An antibody Fv against an HMA domain-containing protein

The starting design was an antibody Fv that rested against a largely helical face of its target, an HMA domain-containing protein. It used all three CDR loops of the heavy chain (HC) and the third of the light chain (LC).

Target sequence: MTSHRYEFRIAGHLAPSTREAFEGMTVRDAPPETVVRGTVVDDAHLHGVLALIQDLGLQVVAVQRVED

Starting design: VH: EVQLVESGPALVKPTQTLTLTCSFSGFSLSTSSVGVSWIRQPPGKALEWLALIGDLGEGDYITYSSSLKTRLTISKDTSKSQVVLTMTNMDPVDTATYYCARFIFRVYPLNLYFDLWGRGTLVTVSS VL: QPVLTQPPSASGTPGQRVTISCSGSSSNIGRRAVSWYQQVPGTAPKLLIYGNNKRPSGVPDRFSGSKSATSASLAISGLQSEDEADYYCAASEASKPLRAVFGGGTKLTVL

Co-folded model of the target and the binder:
Amino acid sequence: MTSHRYEFRIAGHLAPSTREAFEGMTVRDAPPETVVRGTVVDDAHLHGVLALIQDLGLQVVAVQRVED
Amino acid sequence: EVQLVESGPALVKPTQTLTLTCSFSGFSLSTSSVGVSWIRQPPGKALEWLALIGDLGEGDYITYSSSLKTRLTISKDTSKSQVVLTMTNMDPVDTATYYCARFIFRVYPLNLYFDLWGRGTLVTVSS
Amino acid sequence: QPVLTQPPSASGTPGQRVTISCSGSSSNIGRRAVSWYQQVPGTAPKLLIYGNNKRPSGVPDRFSGSKSATSASLAISGLQSEDEADYYCAASEASKPLRAVFGGGTKLTVL
Repeated sequence: MTSHRYEFRIAGHLAPSTREAFEGMTVRDAPPETVVRGTVVDDAHLHGVLALIQDLGLQVVAVQRVED
Repeated sequence: EVQLVESGPALVKPTQTLTLTCSFSGFSLSTSSVGVSWIRQPPGKALEWLALIGDLGEGDYITYSSSLKTRLTISKDTSKSQVVLTMTNMDPVDTATYYCARFIFRVYPLNLYFDLWGRGTLVTVSS
Repeated sequence: QPVLTQPPSASGTPGQRVTISCSGSSSNIGRRAVSWYQQVPGTAPKLLIYGNNKRPSGVPDRFSGSKSATSASLAISGLQSEDEADYYCAASEASKPLRAVFGGGTKLTVL
């Protein structure tokens, strides 16, 4: 199983109530976006984070695999 | 002390609309990734998940059971610490204990779970 | 016909180890973590396990969970008479992480 680091850029500001769901990742404001960055352990995990963002009604602006 | 308490009618006639209220205390929907869900259990039968609602800051996020979504509406009043479930066109097969529960969701591992439950309220649907 | 399949019953004697299975698919357990709930008759369900194998505060360590592929298992070691209850697994859907499904439940009898 190969993990990689990913950056998810989400339109808008993530309210405090949604930020805790990304425990273990870094969440920072970068207006007009919120940037969530952390380790994704496999493809199922990647899909799951994207599905959660969508299920919350949020818009994914970009997803990038990143270096340390 | 964290609790959730269900309230609503004990008896509903077929075709009527059921309205249930979950009053909760000891936590806020606006400060953590928690929300409130409704789950029901017909007498002697399995748990069935119905719906959930949580806070996005500006607006709510809501998910319904796929099989019941046309009959369900869930809403919240954050100032009253209440969540309300409405279920239309009640039928005797909808007789069940209705629970409200707090849910938590996380991305690692990706999971949704119900860490606190109300005592439940029995709703009987009968002529 | 619940989406998650559990045996309808299980039994054990005090002091023994019992396992309860929960079978799903790639549309749920295969991609999402499992939680387990205990329901003593006449009471509300109580969380036992979340995140496949984590115990909330107050749940004894004789309760443990595991997952492999599309199946999950709850193990109860050192079985006690108070463990007689119904047990439910749950997971969310792979495509909709905020949509939950429960197993059909397992009635555990302590002999």

All structures and outcomes here came from computational predictions of the interface, not from measurements. Numbering runs sequentially along each chain, and residues without an HC or LC label are the target's.

At the centre, in CDR-H3, HC Phe105 lay against Ala21, Leu52 and Leu56. HC Arg106 formed salt bridges with Glu20 and Glu23, and HC Val107 made a backbone-to-backbone hydrogen bond with Ala21. CDR-H1 and CDR-H2 both reached Ser17, while CDR-L3 gathered around Asp55. This design was the first incumbent, the best so far, on which trials were built and against which they were judged.

Trial 1. Combining HC p.Ser33Tyr with HC p.Tyr108His was predicted to diminish binding greatly. In CDR-H1, HC Ser33 had hydrogen-bonded to the backbone of Ser17 and Ala21, while in CDR-H3, HC Tyr108 had leaned on Val41 and His45. The variant could not be placed reliably. A tyrosine ring may be too large for the serine's niche, but either substitution could have been responsible.

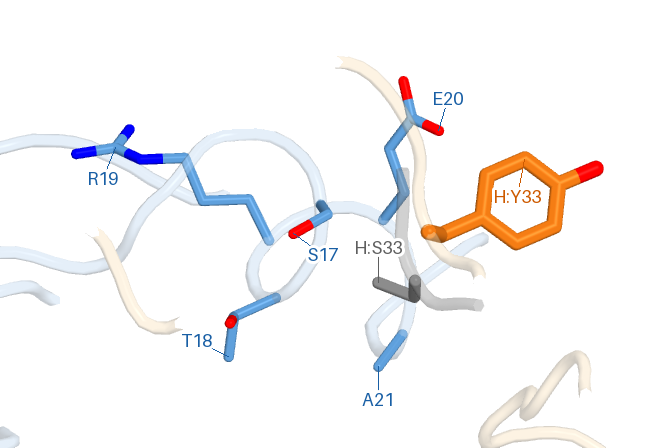
HC p.Ser33Tyr near Ser17, Glu20 and Ala21, with the old side chain gray, the new one orange and target residues blue. Here and below, any dashes link polar atoms that lie close in one sampled model; the discussion ignores those that don't recur across predictions.

Trial 2. With HC p.Tyr61Val and LC p.Arg99Tyr, predicted affinity was much lower. HC Tyr61 in CDR-H2 had rested on Leu56, and LC Arg99 in CDR-L3 had only grazed Asp55. No dependable arrangement emerged, so valine's shorter reach and the loss of a positive charge near Asp55 remained only possible explanations.

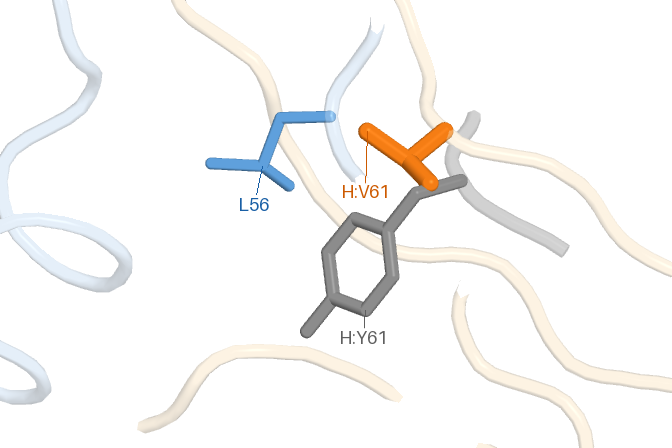
HC p.Tyr61Val beside Leu56.

Trial 3. HC p.Leu110Pro was expected to give a weaker binder. The CDR-H3 leucine had covered Gly48, where the absence of a side chain leaves the helix surface open. The proline's contacts were uncertain, but its ring restricts the backbone and may have distorted the loop.

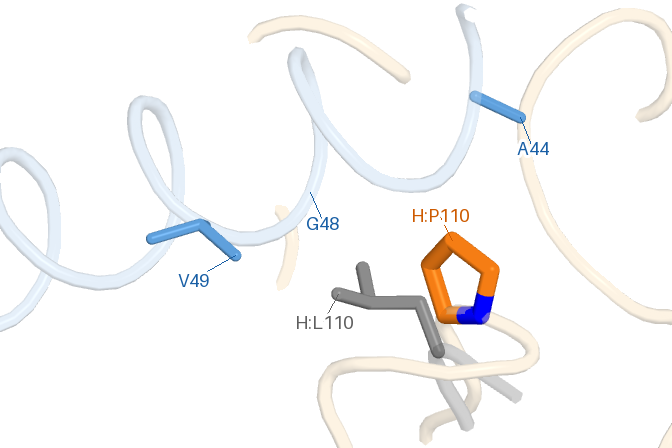
HC p.Leu110Pro with Ala44, Gly48 and Val49.

Trial 4. HC p.Tyr61Asn together with HC p.Arg106Met lowered predicted affinity sharply. Methionine could not reproduce the arginine's salt bridges to Glu20 and Glu23, and asparagine is a poor substitute for an aromatic ring against Leu56. Both losses were plausible causes, though the modelled complex was too uncertain to confirm either.

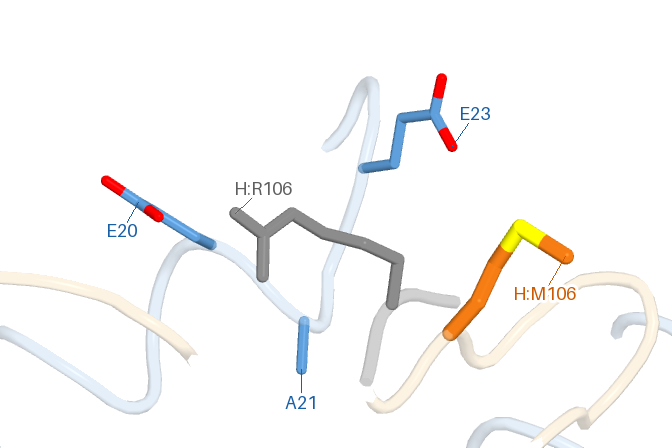
HC p.Arg106Met with Glu20, Ala21 and Glu23.

Trial 5. On its own, HC p.Thr31Val was predicted to diminish binding. This CDR-H1 threonine had merely brushed Ser17 and Glu20, and the variant had no trustworthy placement, so contacts did not explain the result. Because valine is nearly the same shape, the threonine hydroxyl may have mattered, perhaps by supporting the loop.

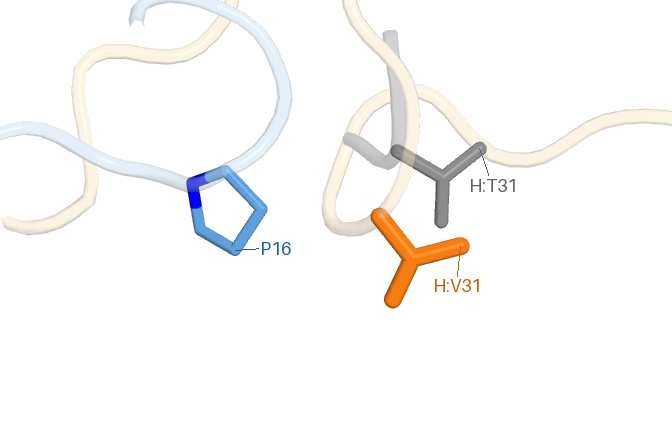
HC p.Thr31Val near Pro16.

Trial 6. A much weaker binder was expected from LC p.Ser95Arg plus LC p.Lys96Ile. In CDR-L3, LC Ser95 had skimmed Ala51 and LC Lys96 had lain against Asp55. Where the new side chains sat was unclear. Isoleucine removed a positive charge beside an acidic residue, and arginine may have crowded the rim.

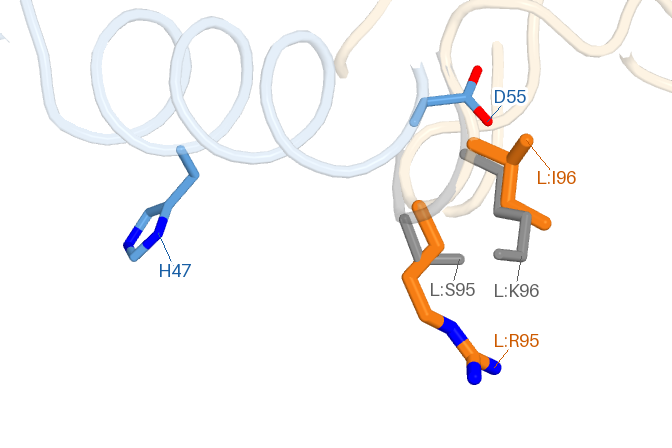
LC p.Lys96Ile and LC p.Ser95Arg with His47 and Asp55.

Trial 7. For HC p.Phe105Ser with HC p.Leu110Ile, predicted affinity was lower. The phenylalanine had spanned Ala21, Leu52 and Leu56, whereas serine scarcely reached the first two. HC Ile110 kept Gly48 and added Ala51 and Leu52, but the Fv shifted and LC Pro97 lost its hold on Ala51, Leu52 and Asp55. The new contacts probably could not compensate for uncovering the hydrophobic centre.

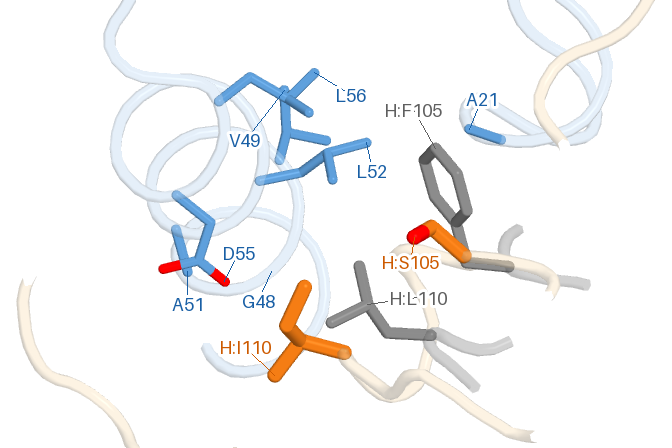
HC p.Leu110Ile and HC p.Phe105Ser with Ala21, Gly48, Ala51, Leu52 and Leu56.

Trial 8. HC p.Thr31Asn was predicted to diminish binding severely. The threonine's faint contacts again offered little explanation, and the variant found no reliable position. Valine had kept the branched shape and asparagine kept polarity, yet neither sufficed, suggesting that this site favored both properties together.

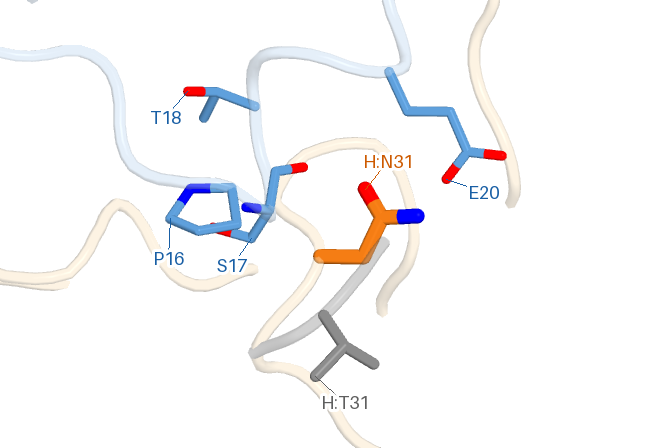
HC p.Thr31Asn, laid onto the incumbent's pose, near Pro16, Ser17, Thr18 and Glu20.

Trial 9. The pair HC p.Ser33Pro and HC p.Tyr108Glu gave lower predicted affinity. Proline lacks the hydroxyl and backbone NH that serine can offer around Ser17 and Ala21, and glutamate put a charge where a ring had met Val41 and His45. Either might have hurt, but the new contacts could not be established. The starting design remained the incumbent.

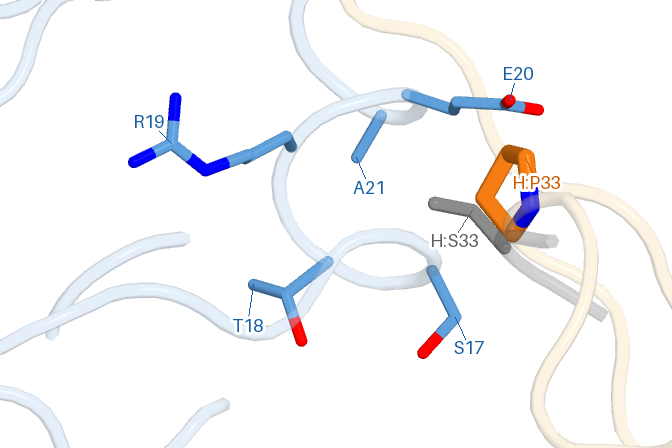
HC p.Ser33Pro alongside the stretch from Ser17 to Ala21.

Trial 10. Combining HC p.Tyr108Ser with HC p.Leu110Val was predicted to boost binding. HC Ser108 gave up the ring's packing against Val41 and His45, and only grazed Glu23, Met25 and His45. HC Val110 covered Val49 as well as Gly48, and LC Arg32 gained a hydrogen bond to the backbone of Ala44. Smaller side chains may have let CDR-H3 settle against the helix, though neither could be credited separately. Both were carried forward.

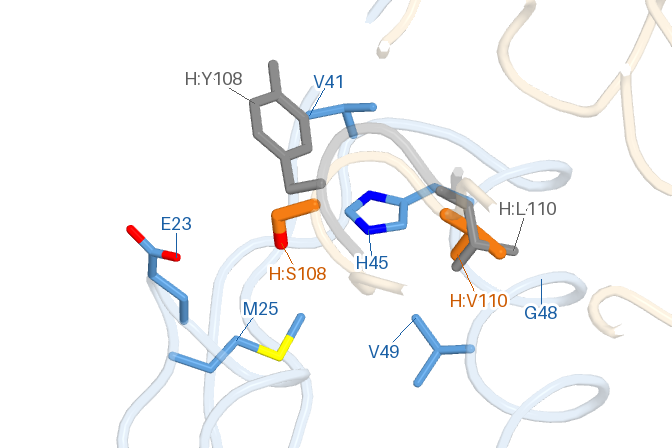
HC p.Leu110Val and HC p.Tyr108Ser with Glu23, Met25, Val41, His45, Gly48 and Val49.

Trial 11. Adding HC p.Tyr61Ile and LC p.Ser95Gln to the new incumbent was expected to make a far weaker binder. HC Tyr61 had contacted Leu56, and LC Ser95 had lightly touched His47 and Ala51. The variant's geometry was unresolved. Valine, asparagine and isoleucine at HC position 61 had now all accompanied large losses, suggesting a preference for tyrosine, although each came with a second substitution.

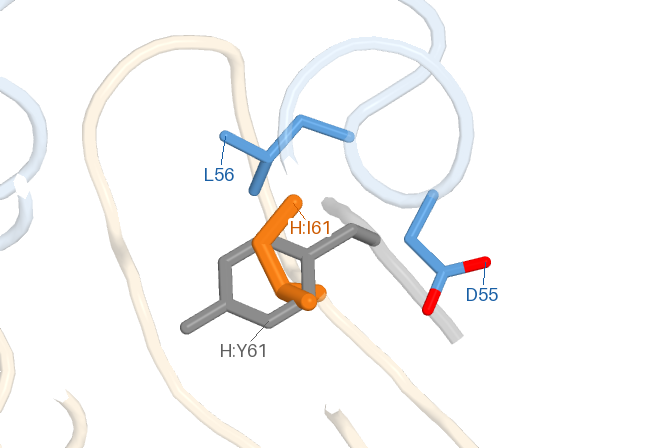
HC p.Tyr61Ile beside Asp55 and Leu56.

Trial 12. With LC p.Ser95Gly and LC p.Pro97Leu, predicted affinity fell steeply. LC Pro97 had sat against Ala51 and Leu52, with the serine at the edge of the site. No convincing complex was obtained. Introducing glycine and removing proline both free the backbone, so CDR-L3 may have lost the shape that fitted this helix.

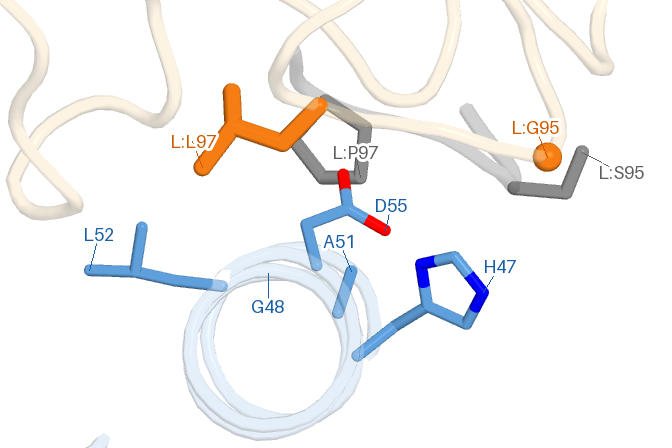
LC p.Pro97Leu and LC p.Ser95Gly with His47, Ala51, Leu52 and Asp55.

Trial 13. HC p.Gly35Asp gave higher predicted affinity. The CDR-H1 glycine had made no steady contact, whereas aspartate hydrogen-bonded to Ser17. Thr18 also gained a hydrogen bond from the backbone of HC Asp55 and contact with HC Phe105, while HC Ser33 let go of Glu20 and LC Arg31 of Ala44. A carboxylate is a good hydrogen-bond acceptor and probably helped anchor this polar edge. The substitution joined the incumbent.

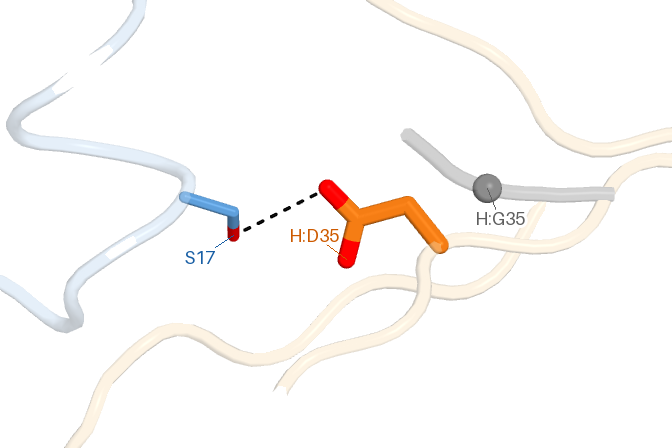
HC p.Gly35Asp beside Ser17.

Trial 14. HC p.Val110Pro was expected to yield a much weaker binder. Valine had covered Gly48 and Val49, whereas proline met His45 and Gly48. Its neighbours gained contacts, including hydrogen bonds to Glu20 and His45, but HC Val107 lost its packing against Ala21 and LC Arg32 its bond to Ala44. As in trial 3, proline may have forced an unfavorable loop shape, which the added bonds did not offset.

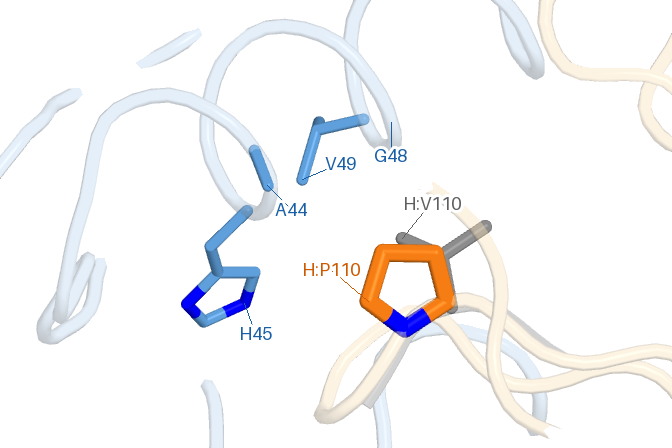
HC p.Val110Pro with Ala44, His45, Gly48 and Val49.

Trial 15. Together, HC p.Gly54Leu and HC p.Gly57Asp were predicted to boost binding. Of these CDR-H2 glycines, the first had lacked a steady contact and the second had just reached Ala15. Now HC Leu54 rested on Leu56, and HC Asp57 lay against His13 and hydrogen-bonded to it. HC Tyr61 gained a hydrogen bond to Asp55, although those to Thr18 and Ala44 were lost. Added hydrophobic cover and a new polar partner could each have helped, and both substitutions were kept.

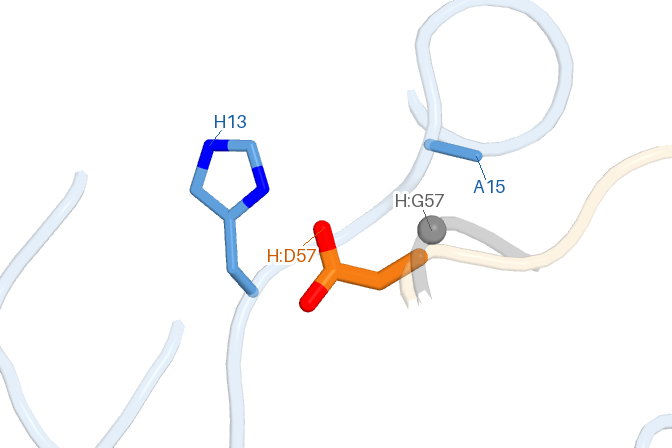
HC p.Gly57Asp near His13 and Ala15.

The best design overall came from trial 15 and was expected to be a far stronger binder than the start, with a confidently modelled interface. It carried p.Gly35Asp, p.Gly54Leu, p.Gly57Asp, p.Tyr108Ser and p.Leu110Val, all in the HC.

Final design: VH: EVQLVESGPALVKPTQTLTLTCSFSGFSLSTSSVDVSWIRQPPGKALEWLALILDLDEGDYITYSSSLKTRLTISKDTSKSQVVLTMTNMDPVDTATYYCARFIFRVSPVNLYFDLWGRGTLVTVSS VL: QPVLTQPPSASGTPGQRVTISCSGSSSNIGRRAVSWYQQVPGTAPKLLIYGNNKRPSGVPDRFSGSKSATSASLAISGLQSEDEADYYCAASEASKPLRAVFGGGTKLTVL

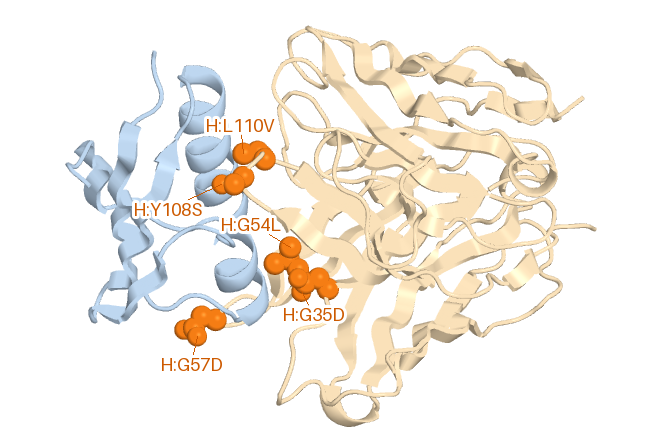
The whole final complex, with the target pale blue, the binder pale orange and side chains that differ from the start as orange spheres.

So what did this target want from a binder? The predictions favored hydrophobic cover over Ala21, Leu52 and Leu56, supplied by the rings of HC Phe105 and HC Tyr61 along with HC Leu54, HC Val107, LC Pro97 and LC Leu98. Over Gly48 and Val49 they favored the compact HC Val110, paired with a small HC Ser108.

Around that centre, the favored design matched polar residues with suitable partners: HC Asp35 for Ser17, HC Asp57 for His13, and the positive HC Arg106 and LC Lys96 for Glu23 and Asp55. Glycines in CDR-H1 and CDR-H2 with little or no contact were productive places to add side chains.

The predictions argued most directly against proline at HC position 110 and against valine or asparagine in place of HC Thr31. On the less certain evidence of paired substitutions, they also discouraged shrinking HC Phe105, removing either of those positive charges, or replacing HC Ser33, HC Tyr61, LC Ser95 or LC Pro97.